The target was Carrier domain-containing protein, from Eubacteriales.

Target sequence: MEEKIKKIVQMALEEVNEDADEVIEYGENTALFGKGEGMDSFSFVTLISNIEEQIQEQFGKEVYLVSDQVYEKKYNPFATIGSLEKYIAEQVQEEA

Starting binder sequence: PTLEELKAEMAKIPEKRMVEIDAILAENPEIPSVQDYIDAVLNLENPAGKAMSEVDIKYAIEAMEYKPLVKKLLKEYRASR

This is the structural model for those sequences.
Amino acid sequence: MEEKIKKIVQMALEEVNEDADEVIEYGENTALFGKGEGMDSFSFVTLISNIEEQIQEQFGKEVYLVSDQVYEKKYNPFATIGSLEKYIAEQVQEEA
Amino acid sequence: PTLEELKAEMAKIPEKRMVEIDAILAENPEIPSVQDYIDAVLNLENPAGKAMSEVDIKYAIEAMEYKPLVKKLLKEYRASR
């Protein structure tokens, strides 16, 4: 599970970087919306969209990673790549 | 709009986010570093961390409203190259 999710995020980020002005390197502590320069909004939307598509292809699940439900989490899923991966794992394991 | 015009419009979102984040940080001098910010938003025991996380989530939701247009313009751009 965890290894598949990490690969999905890595591949999704590589696709973002193909058209990006600034390349974002994969790292679990890489800030998405840090204090200062993080990922721009266009790249963020593209990253999330790519991840959602891969989750559908690999797990057969339709997930919406950015919704009002995020406010219910006890952490910020968008702080780092690592927190995003944790959030994805929770969403994939969530019961229908 | 063009792909570049869309990117320029969406750049307003992180600008608005940072105004709100900077205001919270100004009232919370115990959060002086990027790592302290990350720690605060990863475990919402700190009220300032919770407030900043809610700002991040708000602007993430706003950015995702552009998703259909982002997908459309990227598809058109990649098809034309």

All structures and binding outcomes described here were computed rather than measured.

## Round 1

Calculations indicated that arginine 17 to lysine with tyrosine 77 to lysine was roughly neutral for binding. Binder Lys17 lost arginine's hydrogen bond to the target's Gly34 backbone, while Lys77 gained a salt bridge to target Asp19, possibly compensating. The starting design remained the running best.

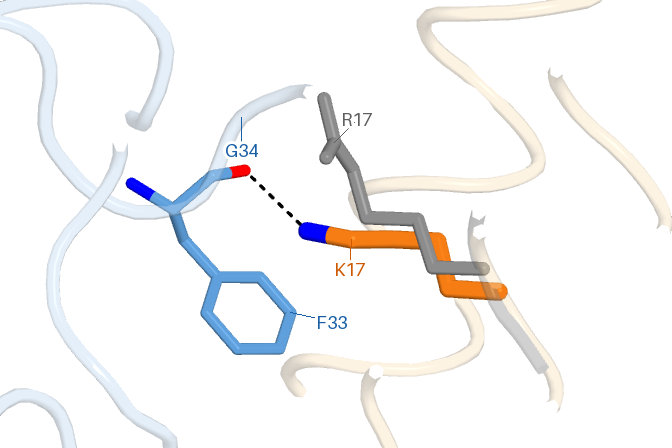
Arginine 17 to lysine, with the old side chain gray, the new one orange, and target Phe33 and Gly34 blue. Here and below, any dashes link polar atoms that lie close in one sampled model; the text follows the consensus of the predictions, so the two can differ.

## Round 2

Isoleucine 57 to phenylalanine with leucine 74 to tryptophan made little difference to predicted binding. Both larger side chains reached further, Phe57 to target Asn76 and Pro77, and Trp74 to target Glu15 and Asp19. Binder Arg78 and Arg81 lost their salt bridges to Asp19, perhaps cancelling the gain. Neither mutation was kept.

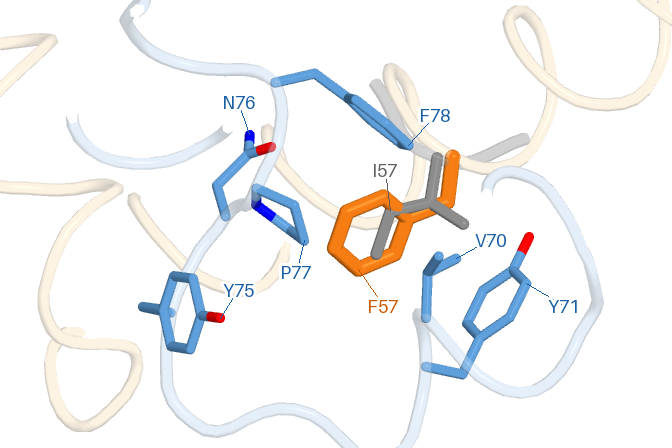
Isoleucine 57 to phenylalanine beside target Val70, Tyr71 and Phe78.

## Round 3

The variant combining isoleucine 31 to glutamate and asparagine 43 to tryptophan was predicted to bind far worse and was dropped. The original loop residues only grazed target Lys35 and Lys74, respectively. The variant could not be placed reliably, leaving the cause unclear.

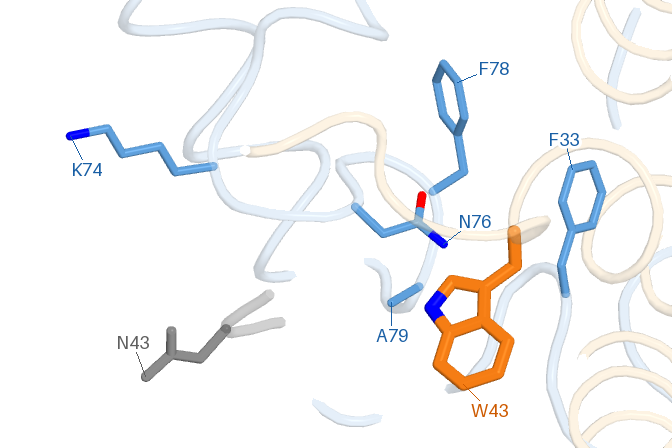
Asparagine 43 to tryptophan, overlaid on the earlier pose near target Lys74 and Asn76.

## Round 4

With valine 34 to glutamate and tyrosine 77 to asparagine, predicted binding stayed about where it was. Binder Glu34 turned a marginal contact with target Lys35 into a hydrogen bond to its backbone, without evident benefit. Asn77, like tyrosine, only skimmed target Asp19. The running best stood.

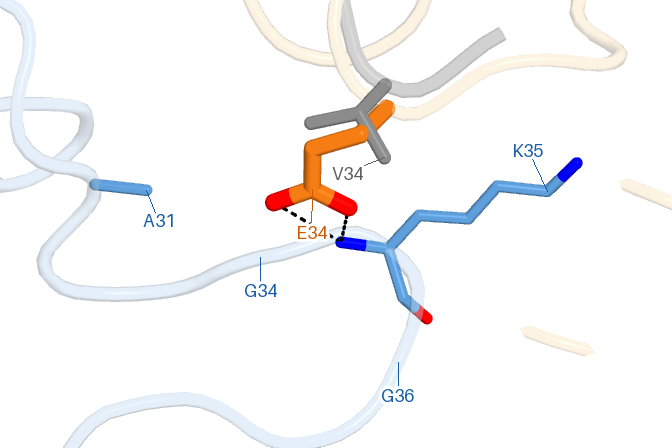
Valine 34 to glutamate beside target Gly34 and Lys35.

## Round 5

In the variant with methionine 18 to arginine and proline 32 to lysine, modelled recognition of the target was better, and it became the running best. Binder Arg18 gave up methionine's contact with target Gly36, while Lys32 preserved a backbone hydrogen bond to target Lys35. The benefit may have been indirect: binder Gln35 gained a hydrogen bond to target Asn29, and binder Arg78 a salt bridge to target Glu15.

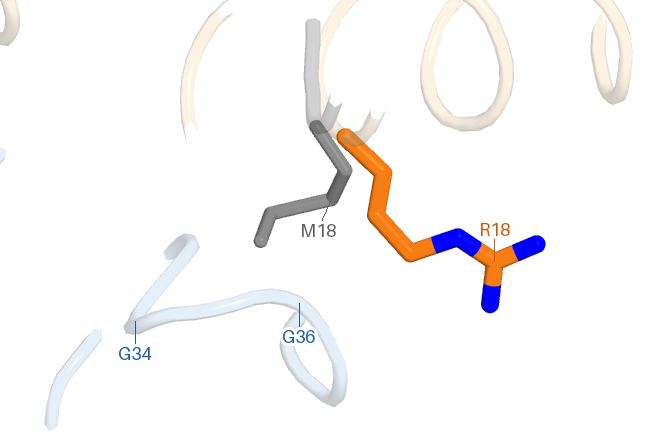
Methionine 18 to arginine near target Gly34 and Gly36.

## Round 6

Carrying glutamate 54 to proline and tyrosine 77 to phenylalanine, the binder was expected to associate far less readily than the running best. Binder Glu54 had rested against target Tyr71, whereas Tyr77 was peripheral. No dependable pose emerged, and the pair was discarded. Proline, lacking a backbone amide hydrogen, may have disturbed the third helix.

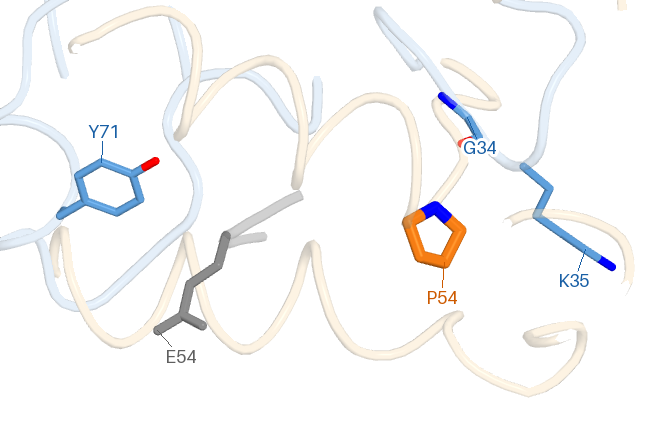
Glutamate 54 to proline, overlaid on the earlier pose with target Gly34, Lys35 and Tyr71.

## Round 7

Calculations indicated that proline 14 to asparagine with isoleucine 31 to valine disfavored complex formation, so neither was kept. Both positions stayed marginal, near target Ser41 and Lys35, respectively. Packing lost elsewhere, including binder Ile13 against target Ser41, offered no clear explanation, since other contacts formed.

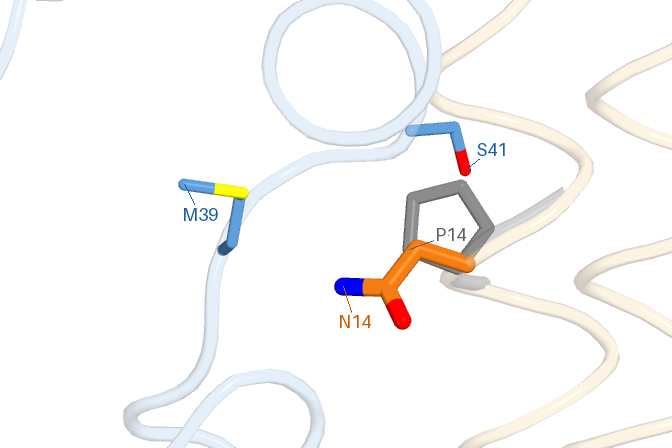
Proline 14 to asparagine near target Met39 and Ser41.

## Round 8

Methionine 10 to leucine with arginine 17 to alanine made predicted binding worse and was rejected. Binder Leu10 held target Ser41 and Phe42 but no longer reached Val45. Ala17 lost arginine's hydrogen bonds to the target backbone at Phe33 and Gly34. Reduced reach at either position could explain the decline.

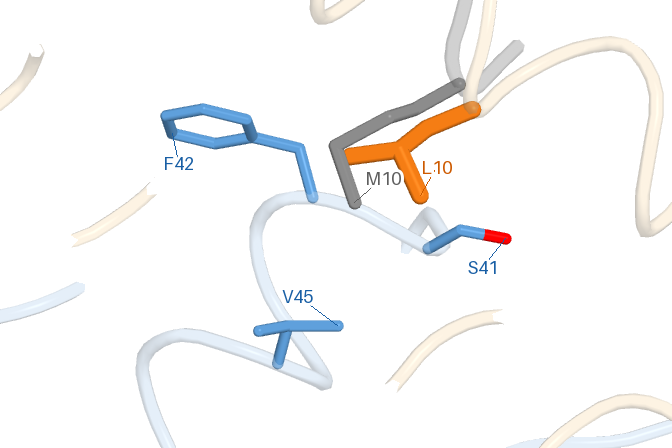
Methionine 10 to leucine beside target Ser41, Phe42 and Val45.

## Round 9

The variant pairing arginine 17 to isoleucine with glutamine 35 to asparagine was predicted to bind far worse and was dropped. Binder Arg17 had hydrogen-bonded to the target backbone, and Gln35 to target Asn29. Isoleucine's side chain cannot form such bonds and asparagine may have fallen short, though no reliable pose was available to check.

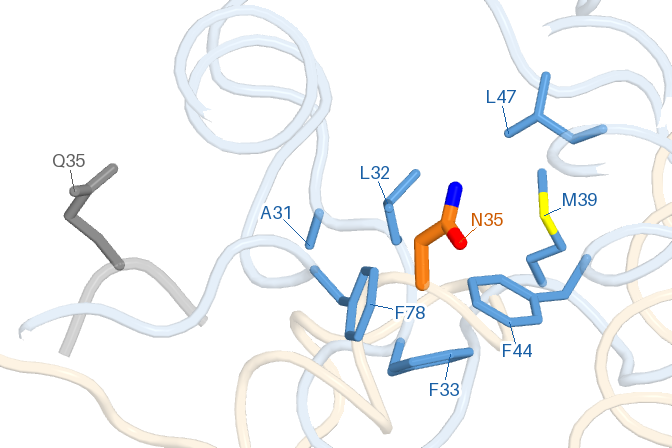
Glutamine 35 to asparagine, overlaid on the earlier pose with target Ala31, Leu32 and Phe33.

## Round 10

With leucine 6 to tyrosine and serine 33 to tryptophan, computed binding got far worse, and neither was retained. Binder Leu6 had lain against target Phe42, while Ser33 brushed target Lys35. The bulky rings may not have fitted, but the variant's placement was too uncertain to tell.

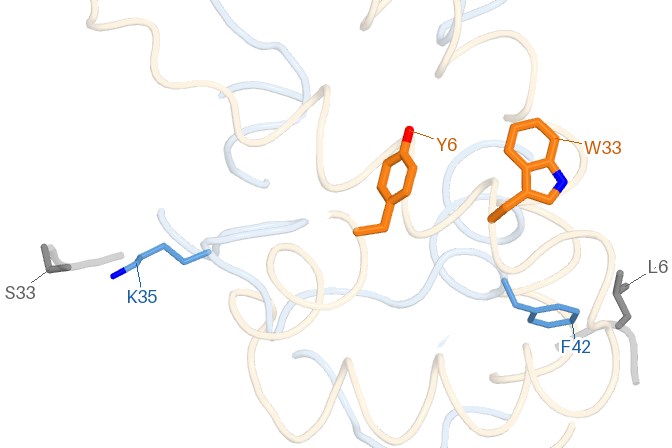
Leucine 6 to tyrosine and serine 33 to tryptophan, overlaid on the earlier pose with target Phe42 and Lys35.

## Round 11

In the variant with tyrosine 37 to valine and isoleucine 38 to glutamine, predicted recognition was poorer. Binder Val37 lost the ring's packing against target Gly34 and Lys35, and polar Gln38 loosened contact with target Ala31 and Thr80. Either loss could have weakened the second helix's hold, and both mutations were set aside.

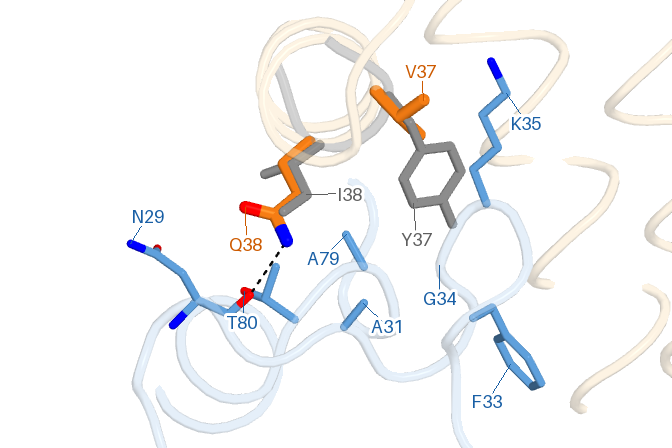
Tyrosine 37 to valine and isoleucine 38 to glutamine near target Ala31, Gly34, Lys35 and Thr80.

## Round 12

Given proline 14 to threonine and isoleucine 38 to asparagine, the binder was expected to associate less readily than the running best, which stood. Binder Thr14 added hydrogen bonds with target Ser41, but Asn38 surrendered isoleucine's packing against target Ala31 and Thr80. That patch seemed again to suit a nonpolar side chain.

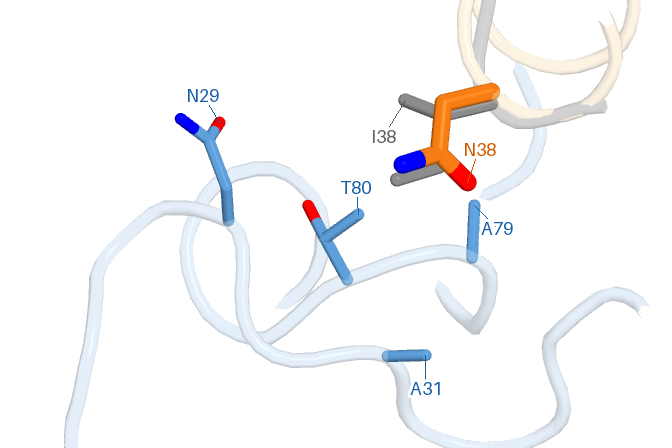
Isoleucine 38 to asparagine near target Asn29, Ala31 and Thr80.

## Round 13

Calculations indicated that tyrosine 37 to phenylalanine with leucine 74 to methionine disfavored binding, and the pair was dropped. Binder Phe37 still lay against target Gly34 and Lys35, and Met74 firmed up contact with target Phe42. The cost may have arisen elsewhere, as binder Val41 lost its packing and backbone hydrogen bond with target Asn76.

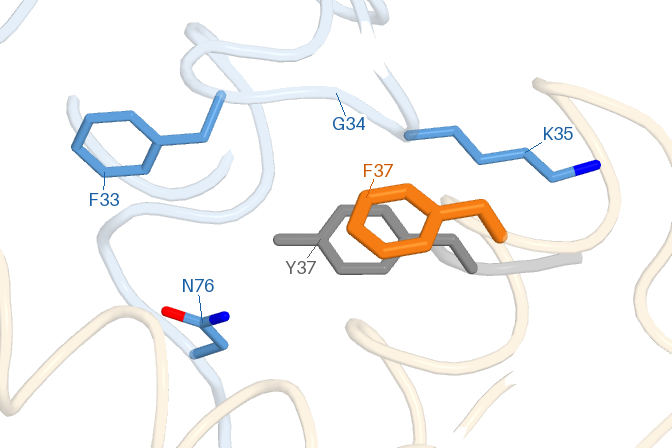
Tyrosine 37 to phenylalanine beside target Gly34, Lys35 and Asn76.

## Round 14

Proline 14 to valine with lysine 71 to phenylalanine weakened predicted binding and was rejected. Binder Val14 gained contact with target Asp40, but Phe71 found no steady partner in place of lysine's salt bridge to target Glu53. Losing that charge pair plausibly contributed.

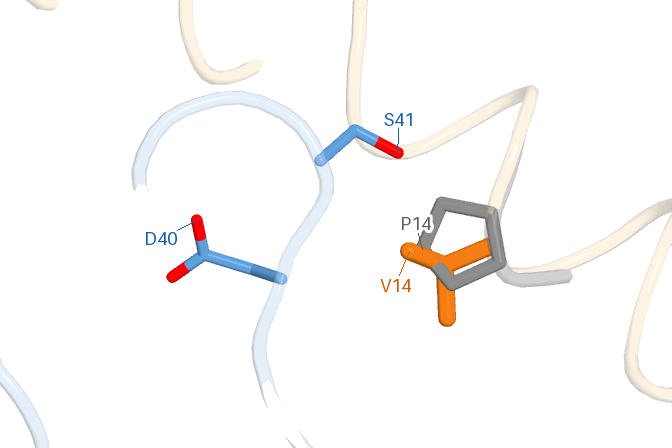
Proline 14 to valine beside target Asp40 and Ser41.

## Round 15

The variant combining isoleucine 13 to threonine and isoleucine 38 to methionine was predicted to bind far worse and was discarded. Binder Ile13 had contacted target Ser41, and Ile38 target Ala31 and Thr80. Isoleucine's branched, nonpolar shape may have mattered at either site, but no trustworthy pose showed how.

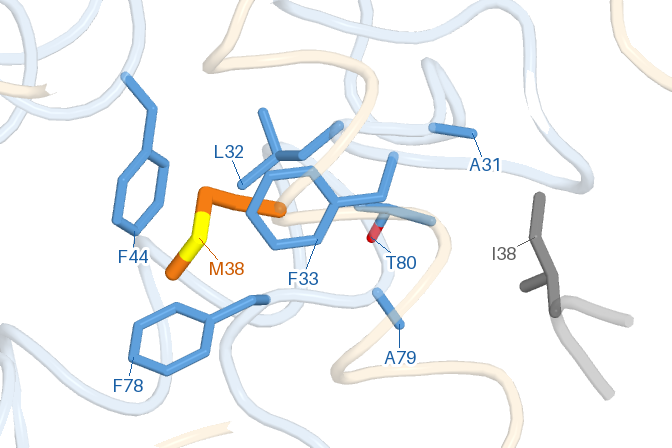
Isoleucine 38 to methionine, overlaid on the earlier pose near target Ala31, Phe33 and Thr80.

## Round 16

With aspartate 56 to glutamate and arginine 78 to lysine, computed binding stayed about level, and neither was adopted. Binder Glu56 preserved the contact with target Phe33 and hydrogen bond to Asn76. Lys78 kept the salt bridge to target Glu15 but not Asp19. Conserving the charges apparently sufficed.

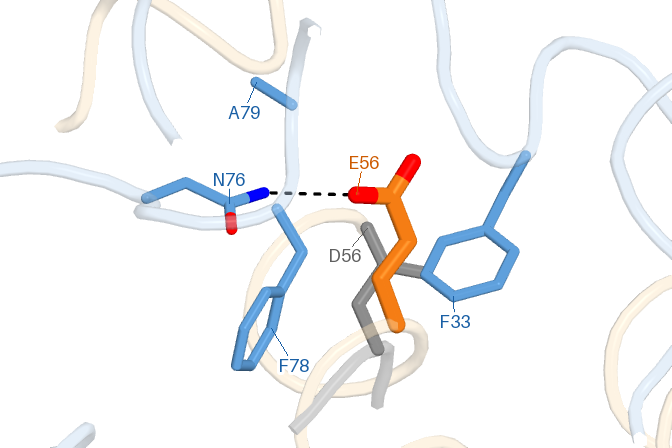
Aspartate 56 to glutamate beside target Phe33 and Asn76.

## Round 17

In the variant with alanine 23 to arginine and alanine 63 to glycine, predicted recognition was better, making it the running best. Binder position 23 had no stable target contact before or after, and position 63 stayed marginal near target Ser41 and Val45. Removing a methyl group may have let the third helix settle, since binder Leu74 regained packing against target Thr46 and binder Arg81 its salt bridge to target Asp19. Neither mutation was tested alone.

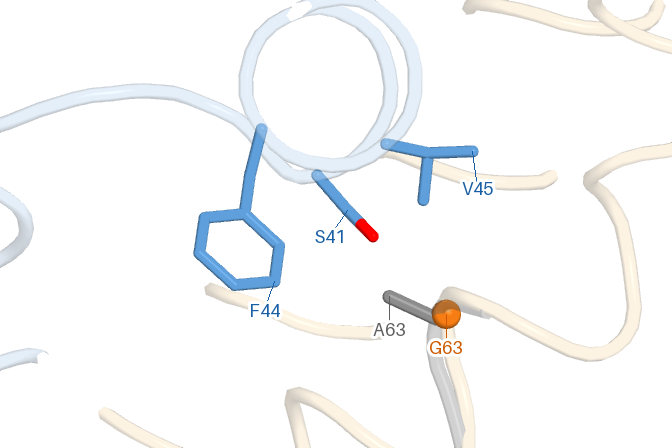
Alanine 63 to glycine near target Ser41, Phe44 and Val45.

## Round 18

Bearing proline 14 to aspartate and valine 34 to glutamate, the binder was expected to associate about as readily as the running best, which stood. Binder Asp14 hydrogen-bonded to the target's Ser41 backbone, a gain perhaps offset by repulsion from target Asp40. Glu34 traded valine's contact with target Glu37 for a hydrogen bond to the target's Lys35 backbone.

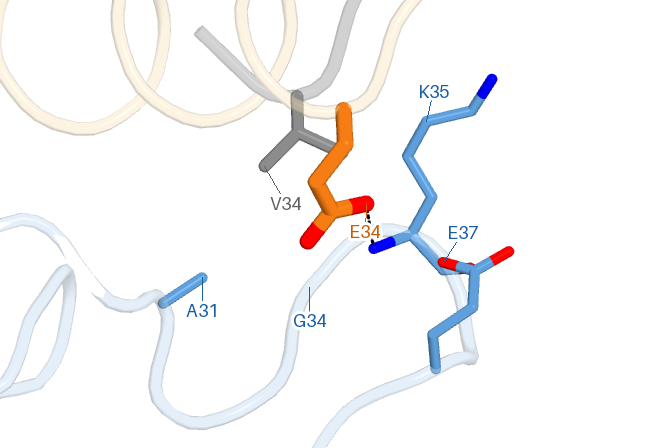
Valine 34 to glutamate beside target Gly34, Lys35 and Glu37.

## What the predictions favored

The best design came from round 17 and was predicted to bind far better than the start. It carried methionine 18 to arginine, alanine 23 to arginine, proline 32 to lysine and alanine 63 to glycine.

Final binder sequence: PTLEELKAEMAKIPEKRRVEIDRILAENPEIKSVQDYIDAVLNLENPAGKAMSEVDIKYAIEGMEYKPLVKKLLKEYRASR

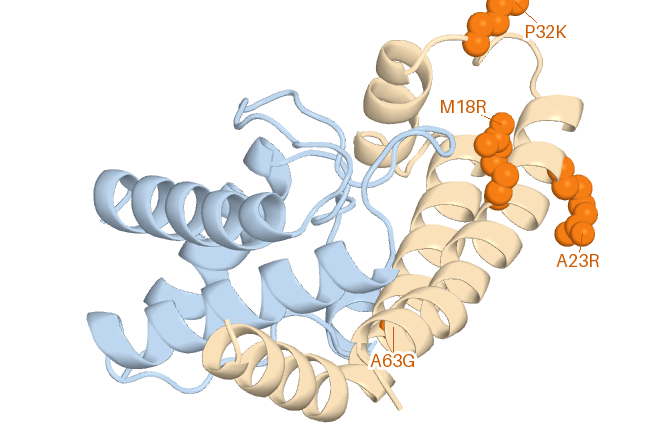
The final complex, with the target pale blue, the binder pale orange and side chains differing from the start as orange spheres.

The predictions favored keeping a broad nonpolar face. Binder Leu3, Leu6, Met10, Val70 and Leu74 surrounded target Phe42, while binder Ile57, Ala60, Ile61 and Met64 covered the patch including target Phe44, Val45, Val66, Val70 and Phe78. On the binder's second helix, the preferred designs retained aromatic Tyr37 and branched, nonpolar Ile38.

Around that face, they favored a long basic side chain at binder position 17, an acid at 56 to hydrogen-bond with target Asn76, and binder Gln35 reaching target Asn29. Positive charges met the target's acids: binder Lys67 and Lys71 paired with target Glu52 and Glu53, and binder Arg78 and Arg81 with the target's Glu15 and Asp19 patch.

Both improvements left the central packing residues unchanged, while extra hydrogen bonds often brought no gain. Because mutations came in pairs, individual blame remained uncertain, but the predictions argued against replacing binder Tyr37 or Ile38, removing the charge at 17 or 71, putting proline at 54, or adding bulky rings at 6 and 33 together.